Mutations in a nanobody designed against ribosomal silencing factor RsfS

The target was RsfS from Eubacteriales: MLTDSKKLAMEIAKIIDDKKGQDICVLNIEHISSFADYFIIASGTSTRQVKAIADEIEDKLIEKGIFPDHKEGYDTGTWILLDYLSVVVHVFVEEERHFYNLERVWKDAINENIDKA

The starting nanobody, numbered sequentially like the target, was: EVQLVESGGGLVQPGGSLRLSCAASGRIFSSYAMGWFRQAPGQEREFVALIFWDRGYTDYSDSAKGRFTISRDNAKNTVYLQMNSLKPEDTGVYFCAALDLRRLLYVYWGQGTQVTVSS

All structures and effects were predicted by computation, and none was measured experimentally.

Binding was first assessed for the D54E/R55K variant, which was predicted to bind about as strongly as the starting parent sequence and was not retained. In CDR2, Glu54 kept the hydrogen bond of Asp54 to target Ser34 and added one to its backbone. Lys55 lay against target Ile32 and Ser33 but lacked the bonds of Arg55 to the Glu30 and His31 backbone. Both charges were conserved, and gains may have offset losses.

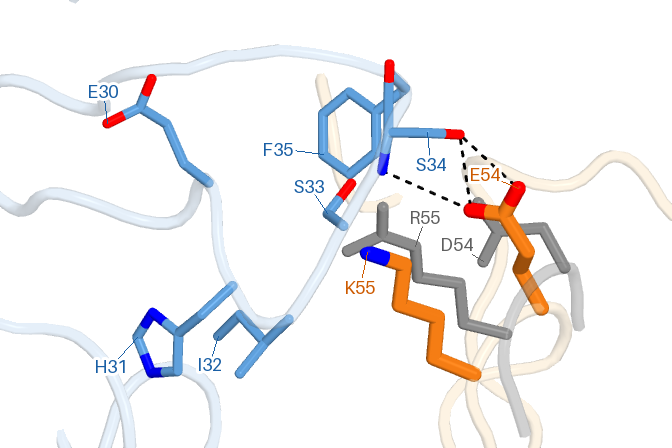
D54E and R55K beside target Glu30 to Phe35, with old side chains gray, new ones orange and target residues blue. Dashes in these pictures mark polar contacts in a single prediction; the text goes by what most predictions agree on, which may be fewer bonds.

With R55I and R103N present, the modelled hold on the target loosened sharply. No reliable complex emerged. Isoleucine could not reproduce the side-chain hydrogen bonds of binder Arg55, nor could neutral Asn103 in CDR3 replace the salt bridge to target Glu72, so either loss may have contributed.

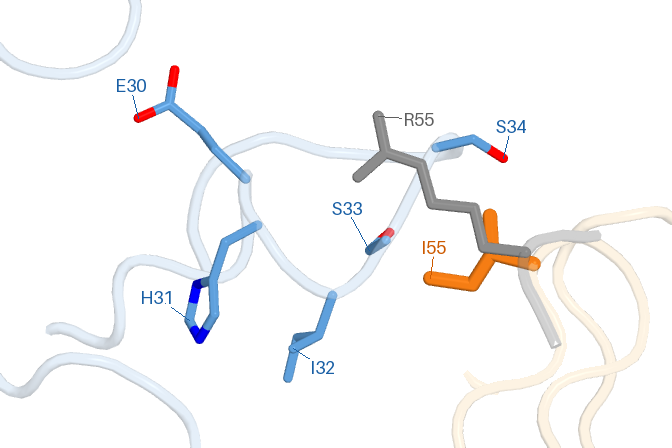
R55I beside target Glu30 to Ser34.

The predicted consequence of F52H and Y57H was strengthened binding. Both CDR2 histidines kept the earlier contacts, His52 with target Ile32 and Trp106, and His57 with Ile32 and Asp108. They also formed hydrogen bonds to the target backbone, at Val105 and His31 respectively. Compact rings able to both pack and bond seemed to suit this surface, and the variant became the parent sequence.

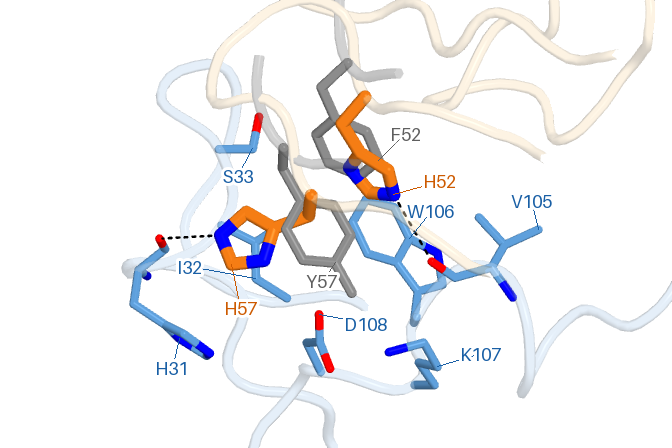
F52H and Y57H among target His31 to Ser33 and Val105 to Asp108.

In the S31L/D54N/R55Q variant, the computed association was far weaker than in the parent sequence. Leu31 in CDR1 touched target Phe35, as serine had. Asn54 still bonded to target Ser34 but no longer to its backbone, and Gln55 lost the bond to the Glu30 backbone. Removing both charges may have mattered, although these modest contact changes did not fully explain the drop.

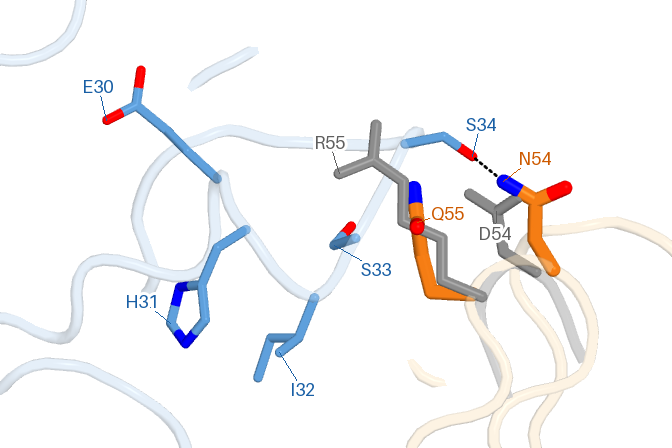
D54N and R55Q beside target Glu30 to Ser34.

Predicted binding after D54N, D59N and Y106G was greatly reduced, with no dependable placement on the target. Asn59 lacked the charge that had paired Asp59 with target Arg104, and position 54 was again neutralized. Binder Tyr106 had made no steady target contact, but glycine there may have made CDR3 too flexible.

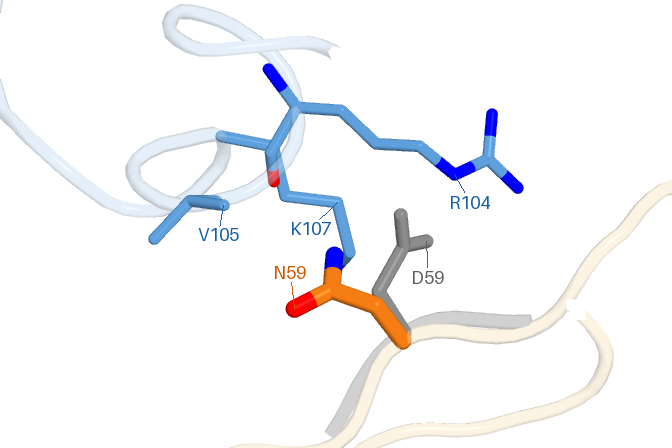
D59N near target Arg104, Val105 and Lys107, with the variant overlaid on the parent's pose.

The prediction was that L99E, L101V and R103G weakened binding severely. The binding mode was unresolved. In the parent's CDR3, Leu99 had covered target Val105, and Leu101 had covered Phe35 and Trp106. A charge and a shorter side chain probably fitted this nonpolar patch poorly, while Gly103 could not pair with target Glu72.

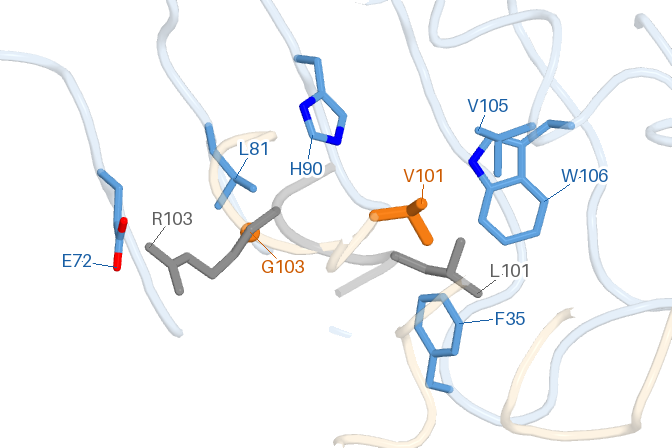
L101V and R103G near target Phe35, Glu72, Val105 and Trp106.

The L99I/L101S variant was predicted to bind far less strongly than the parent sequence. It likewise yielded no trustworthy complex. Small, polar Ser101 was presumably unable to cover target Phe35 and Trp106, though the altered branching of Ile99 beside target Val105 could also have contributed.

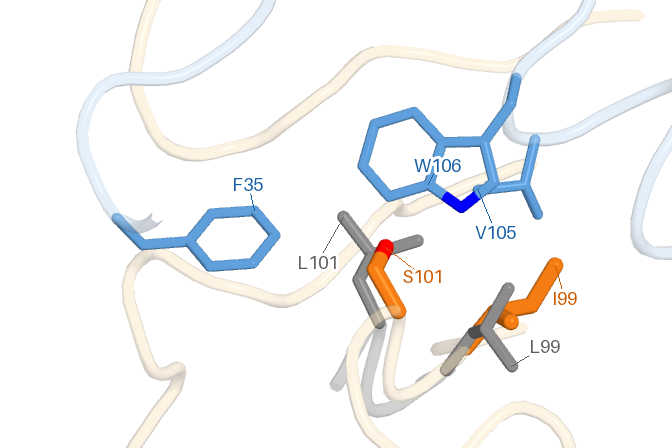
L99I and L101S near target Phe35, Val105 and Trp106.

Once S31I and L104V were introduced, the modelled grip slackened greatly, leaving the binder's position uncertain. Leu104 in CDR3 had occupied a pocket formed by target Phe39, Trp79, His90 and Leu102. Valine may have been too short to fill it, but the effect of bulkier Ile31 near target Phe35 was not separated out.

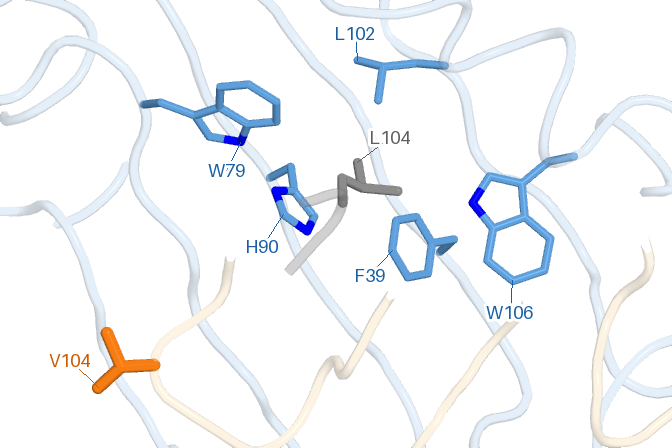
L104V near target Phe39, Trp79, His90, Leu102 and Trp106, overlaid on the parent's pose.

R102G with Y106S resulted in much weaker predicted binding. No convincing pose was found. Binder Arg102 had formed a salt bridge with target Asp83, hydrogen-bonded to the Phe35 and Leu85 backbone, and rested against Phe35. Losing this network was a likelier cause than replacing binder Tyr106, which lacked a steady target contact.

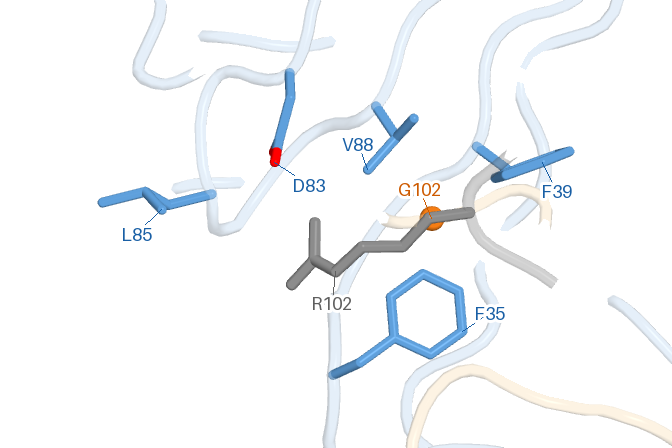
R102G near target Phe35, Phe39, Asp83, Leu85 and Val88.

In the R103Y/L104M variant, the computed interaction was weaker than in the parent sequence. Tyr103 bonded to target His70 and lay against Glu72 and Leu81, but the salt bridge was gone. Met104 stayed in the pocket, exchanging contact with target His90 for Val105 and Trp106. The added packing apparently did not make up for the missing charge pair.

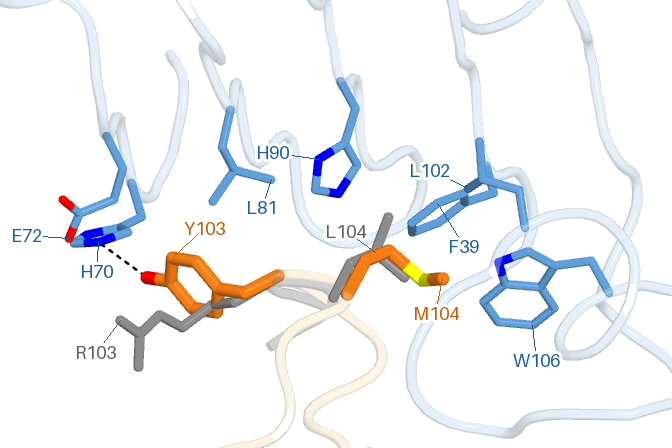
R103Y and L104M among target Phe39, His70, Glu72, Leu81, His90 and Trp106.

After R55Y and L104M, predicted binding appeared essentially unchanged, and the parent sequence was kept. Tyr55 traded a bond to the target backbone for packing along His31 to Ser34. Met104 left target Trp79 and reached Val105 and Trp106. This tolerance of methionine pointed, tentatively, to R103Y as the liability in the preceding variant.

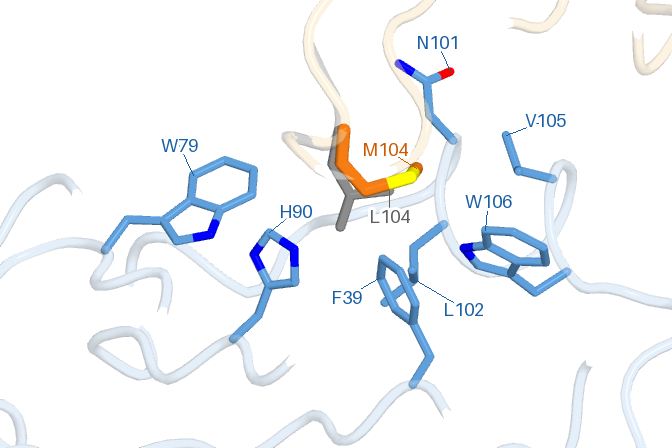
L104M among target Phe39, Trp79, His90, Leu102, Val105 and Trp106.

Modelling suggested that D54Y, H57D and L104Y weakened binding drastically. The complex could not be placed with confidence. Tyr104 may have overfilled the pocket, Asp57 would have faced the like charge of target Asp108, and Tyr54 removed the carboxylate that bonded to target Ser34.

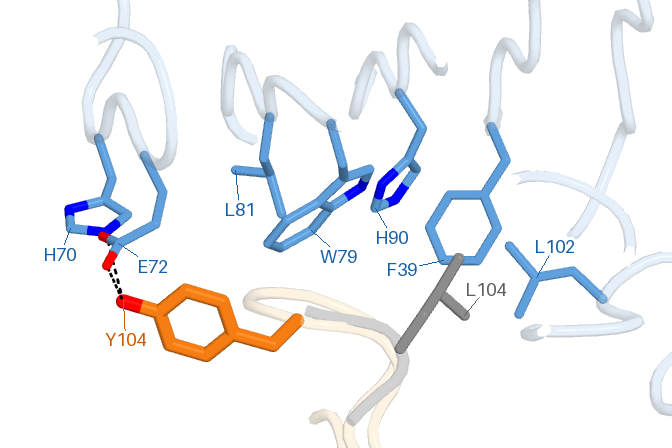
L104Y near target Phe39, Glu72, Trp79, His90 and Leu102.

The F29S/T58S/L104M variant was predicted to bind more strongly than the parent sequence, and replaced it. Met104 again reached target Val105 and Trp106, and Ser58 kept the main-chain bond of Thr58 to target Lys107. Position 29 made no steady contact before or after, but neighboring Ser30 gained a main-chain bond to target Ser33. A subtle loop adjustment may have helped, though no single mutation could be credited.

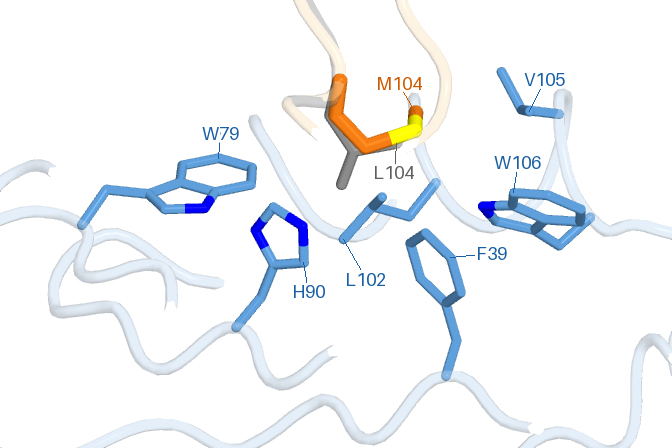
L104M among target Phe39, Trp79, His90, Leu102, Val105 and Trp106.

With H52W and D59S in place, the predicted hold loosened. Trp52 kept the bond to the target Val105 backbone and spread onto Ile29, Ser33 and Phe35. Ser59, however, offered only a hydrogen bond to the backbone of target Arg104 in place of a salt bridge and packing on Lys107. That loss, or crowding by the larger ring, may have outweighed the new contacts.

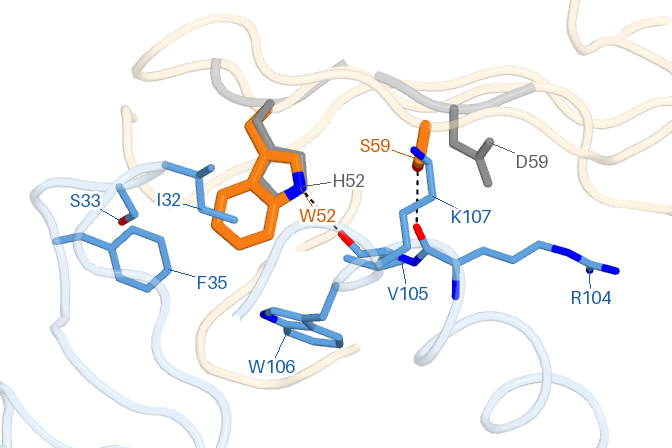
H52W and D59S among target Ile32, Ser33, Phe35 and Arg104 to Lys107.

The computed consequence of D59S and L99V was greatly weakened binding, with no well-defined complex. The charge pairing with target Arg104 was again removed, and the side chain covering target Val105 was shortened. Since Ser59 had been compatible with a defined pose in the preceding variant, Val99 probably added to the damage.

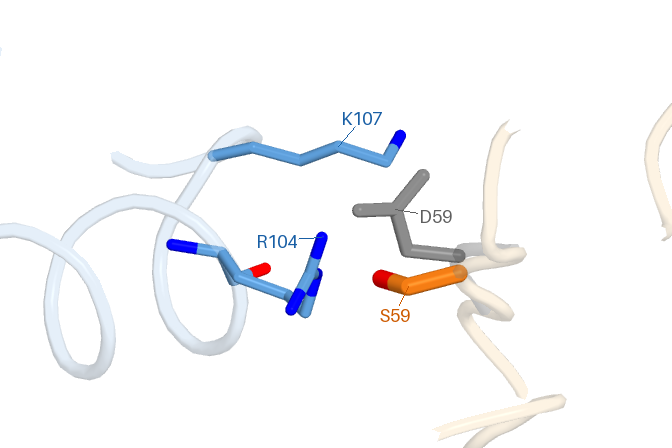
D59S near target Arg104 and Lys107, overlaid on the parent's pose.

In the S30G/L50Y/L101I variant, the modelled association was far weaker than in the parent sequence. Gly30 lost the bond to target Ser33 and only grazed Phe35. Tyr50 in CDR2 bonded to the backbone of target Arg104 and Val105, whose side chains lay near Leu50 before, and Ile101 still touched Phe35 and Trp106. Several CDR2 contacts with target His31 to Ser33 disappeared, suggesting a shifted fit, but the size of the decline was not readily explained.

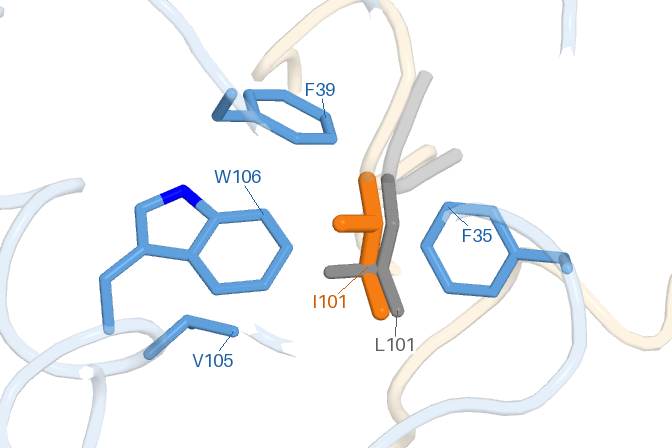
L101I near target Phe35, Phe39, Val105 and Trp106.

Binding after D54H and S58G was predicted to be reduced. His54 merely rested on target Ser34, without the hydrogen bonds of aspartate, and Gly58 lost the main-chain bond to target Lys107. CDR2 thus seemed to be less firmly attached on both sides.

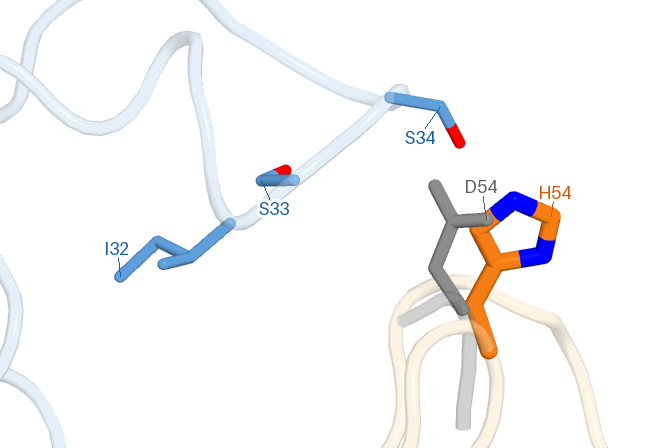
D54H beside target Ile32, Ser33 and Ser34.

The expectation from modelling was that L50P and L105K strengthened binding. Pro50 packed against target Arg104 and Val105, as leucine had. Lys105 replaced a CDR3 leucine lacking steady target contact and joined Arg103 in pairing with target Glu72. Framework Tyr60 and Asp62 also gained a main-chain bond and a salt bridge, respectively, to target Arg104. These polar gains plausibly outweighed some lost packing by binder His52, and the variant became the parent sequence.

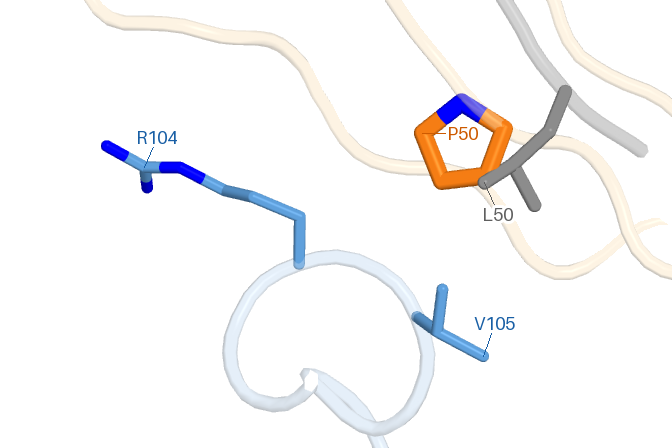
L50P beside target Arg104 and Val105.

The D59S/L101Y variant was predicted to bind far less strongly than this parent sequence, and gave no credible pose. Ser59 again gave up a salt bridge to target Arg104, and tyrosine may have been too large for the space leucine had filled against target Phe35 and Trp106.

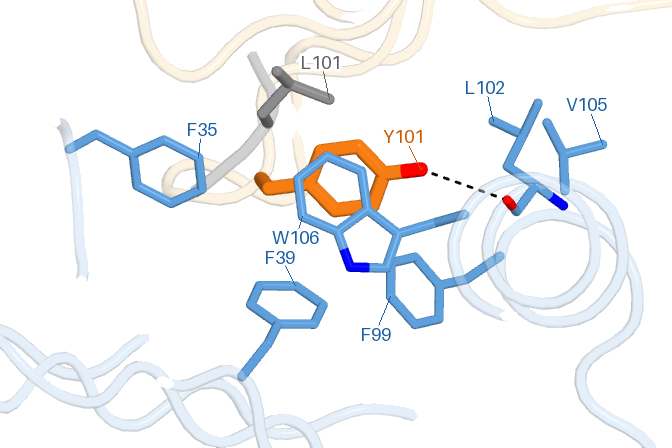
L101Y near target Phe35, Phe39, Phe99, Leu102, Val105 and Trp106.

The best design carried F29S, L50P, F52H, Y57H, T58S, L104M and L105K, and was predicted with a confident interface to bind far more strongly than the starting nanobody: EVQLVESGGGLVQPGGSLRLSCAASGRISSSYAMGWFRQAPGQEREFVAPIHWDRGHSDYSDSAKGRFTISRDNAKNTVYLQMNSLKPEDTGVYFCAALDLRRMKYVYWGQGTQVTVSS

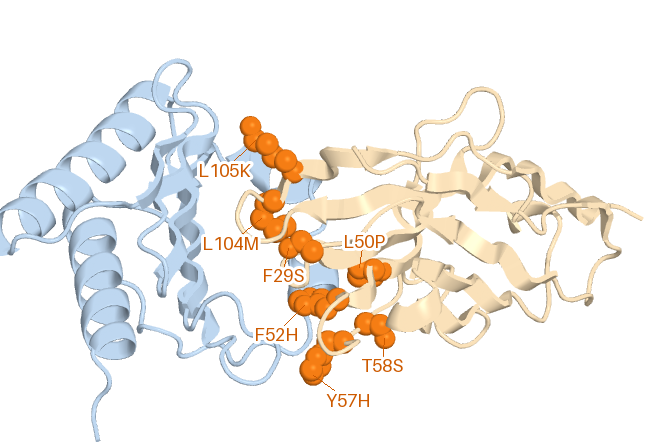
The final complex, with the target pale blue, the binder pale orange and the mutated side chains as orange spheres.

Overall, the predictions favored a CDR3 that matched the target's nonpolar surface closely: Leu99 on target Val105, Leu101 on Phe35 and Trp106, and methionine or leucine at 104 in the pocket around Phe39, His90 and Leu102. Around this core they favored complementary charges, with binder Arg102 facing target Asp83, Arg103 and Lys105 facing Glu72, and Asp59 and Asp62 facing Arg104. In CDR2, they favored histidines at 52 and 57 and an acidic residue at 54 for target Ser34, while position 55 accepted arginine, lysine or tyrosine. They disfavored neutralizing those charges, adding glycines, and placing shortened, β-branched, polar or bulky aromatic side chains at the nonpolar CDR3 positions. Because every variant combined mutations, these preferences for individual positions remained inferences.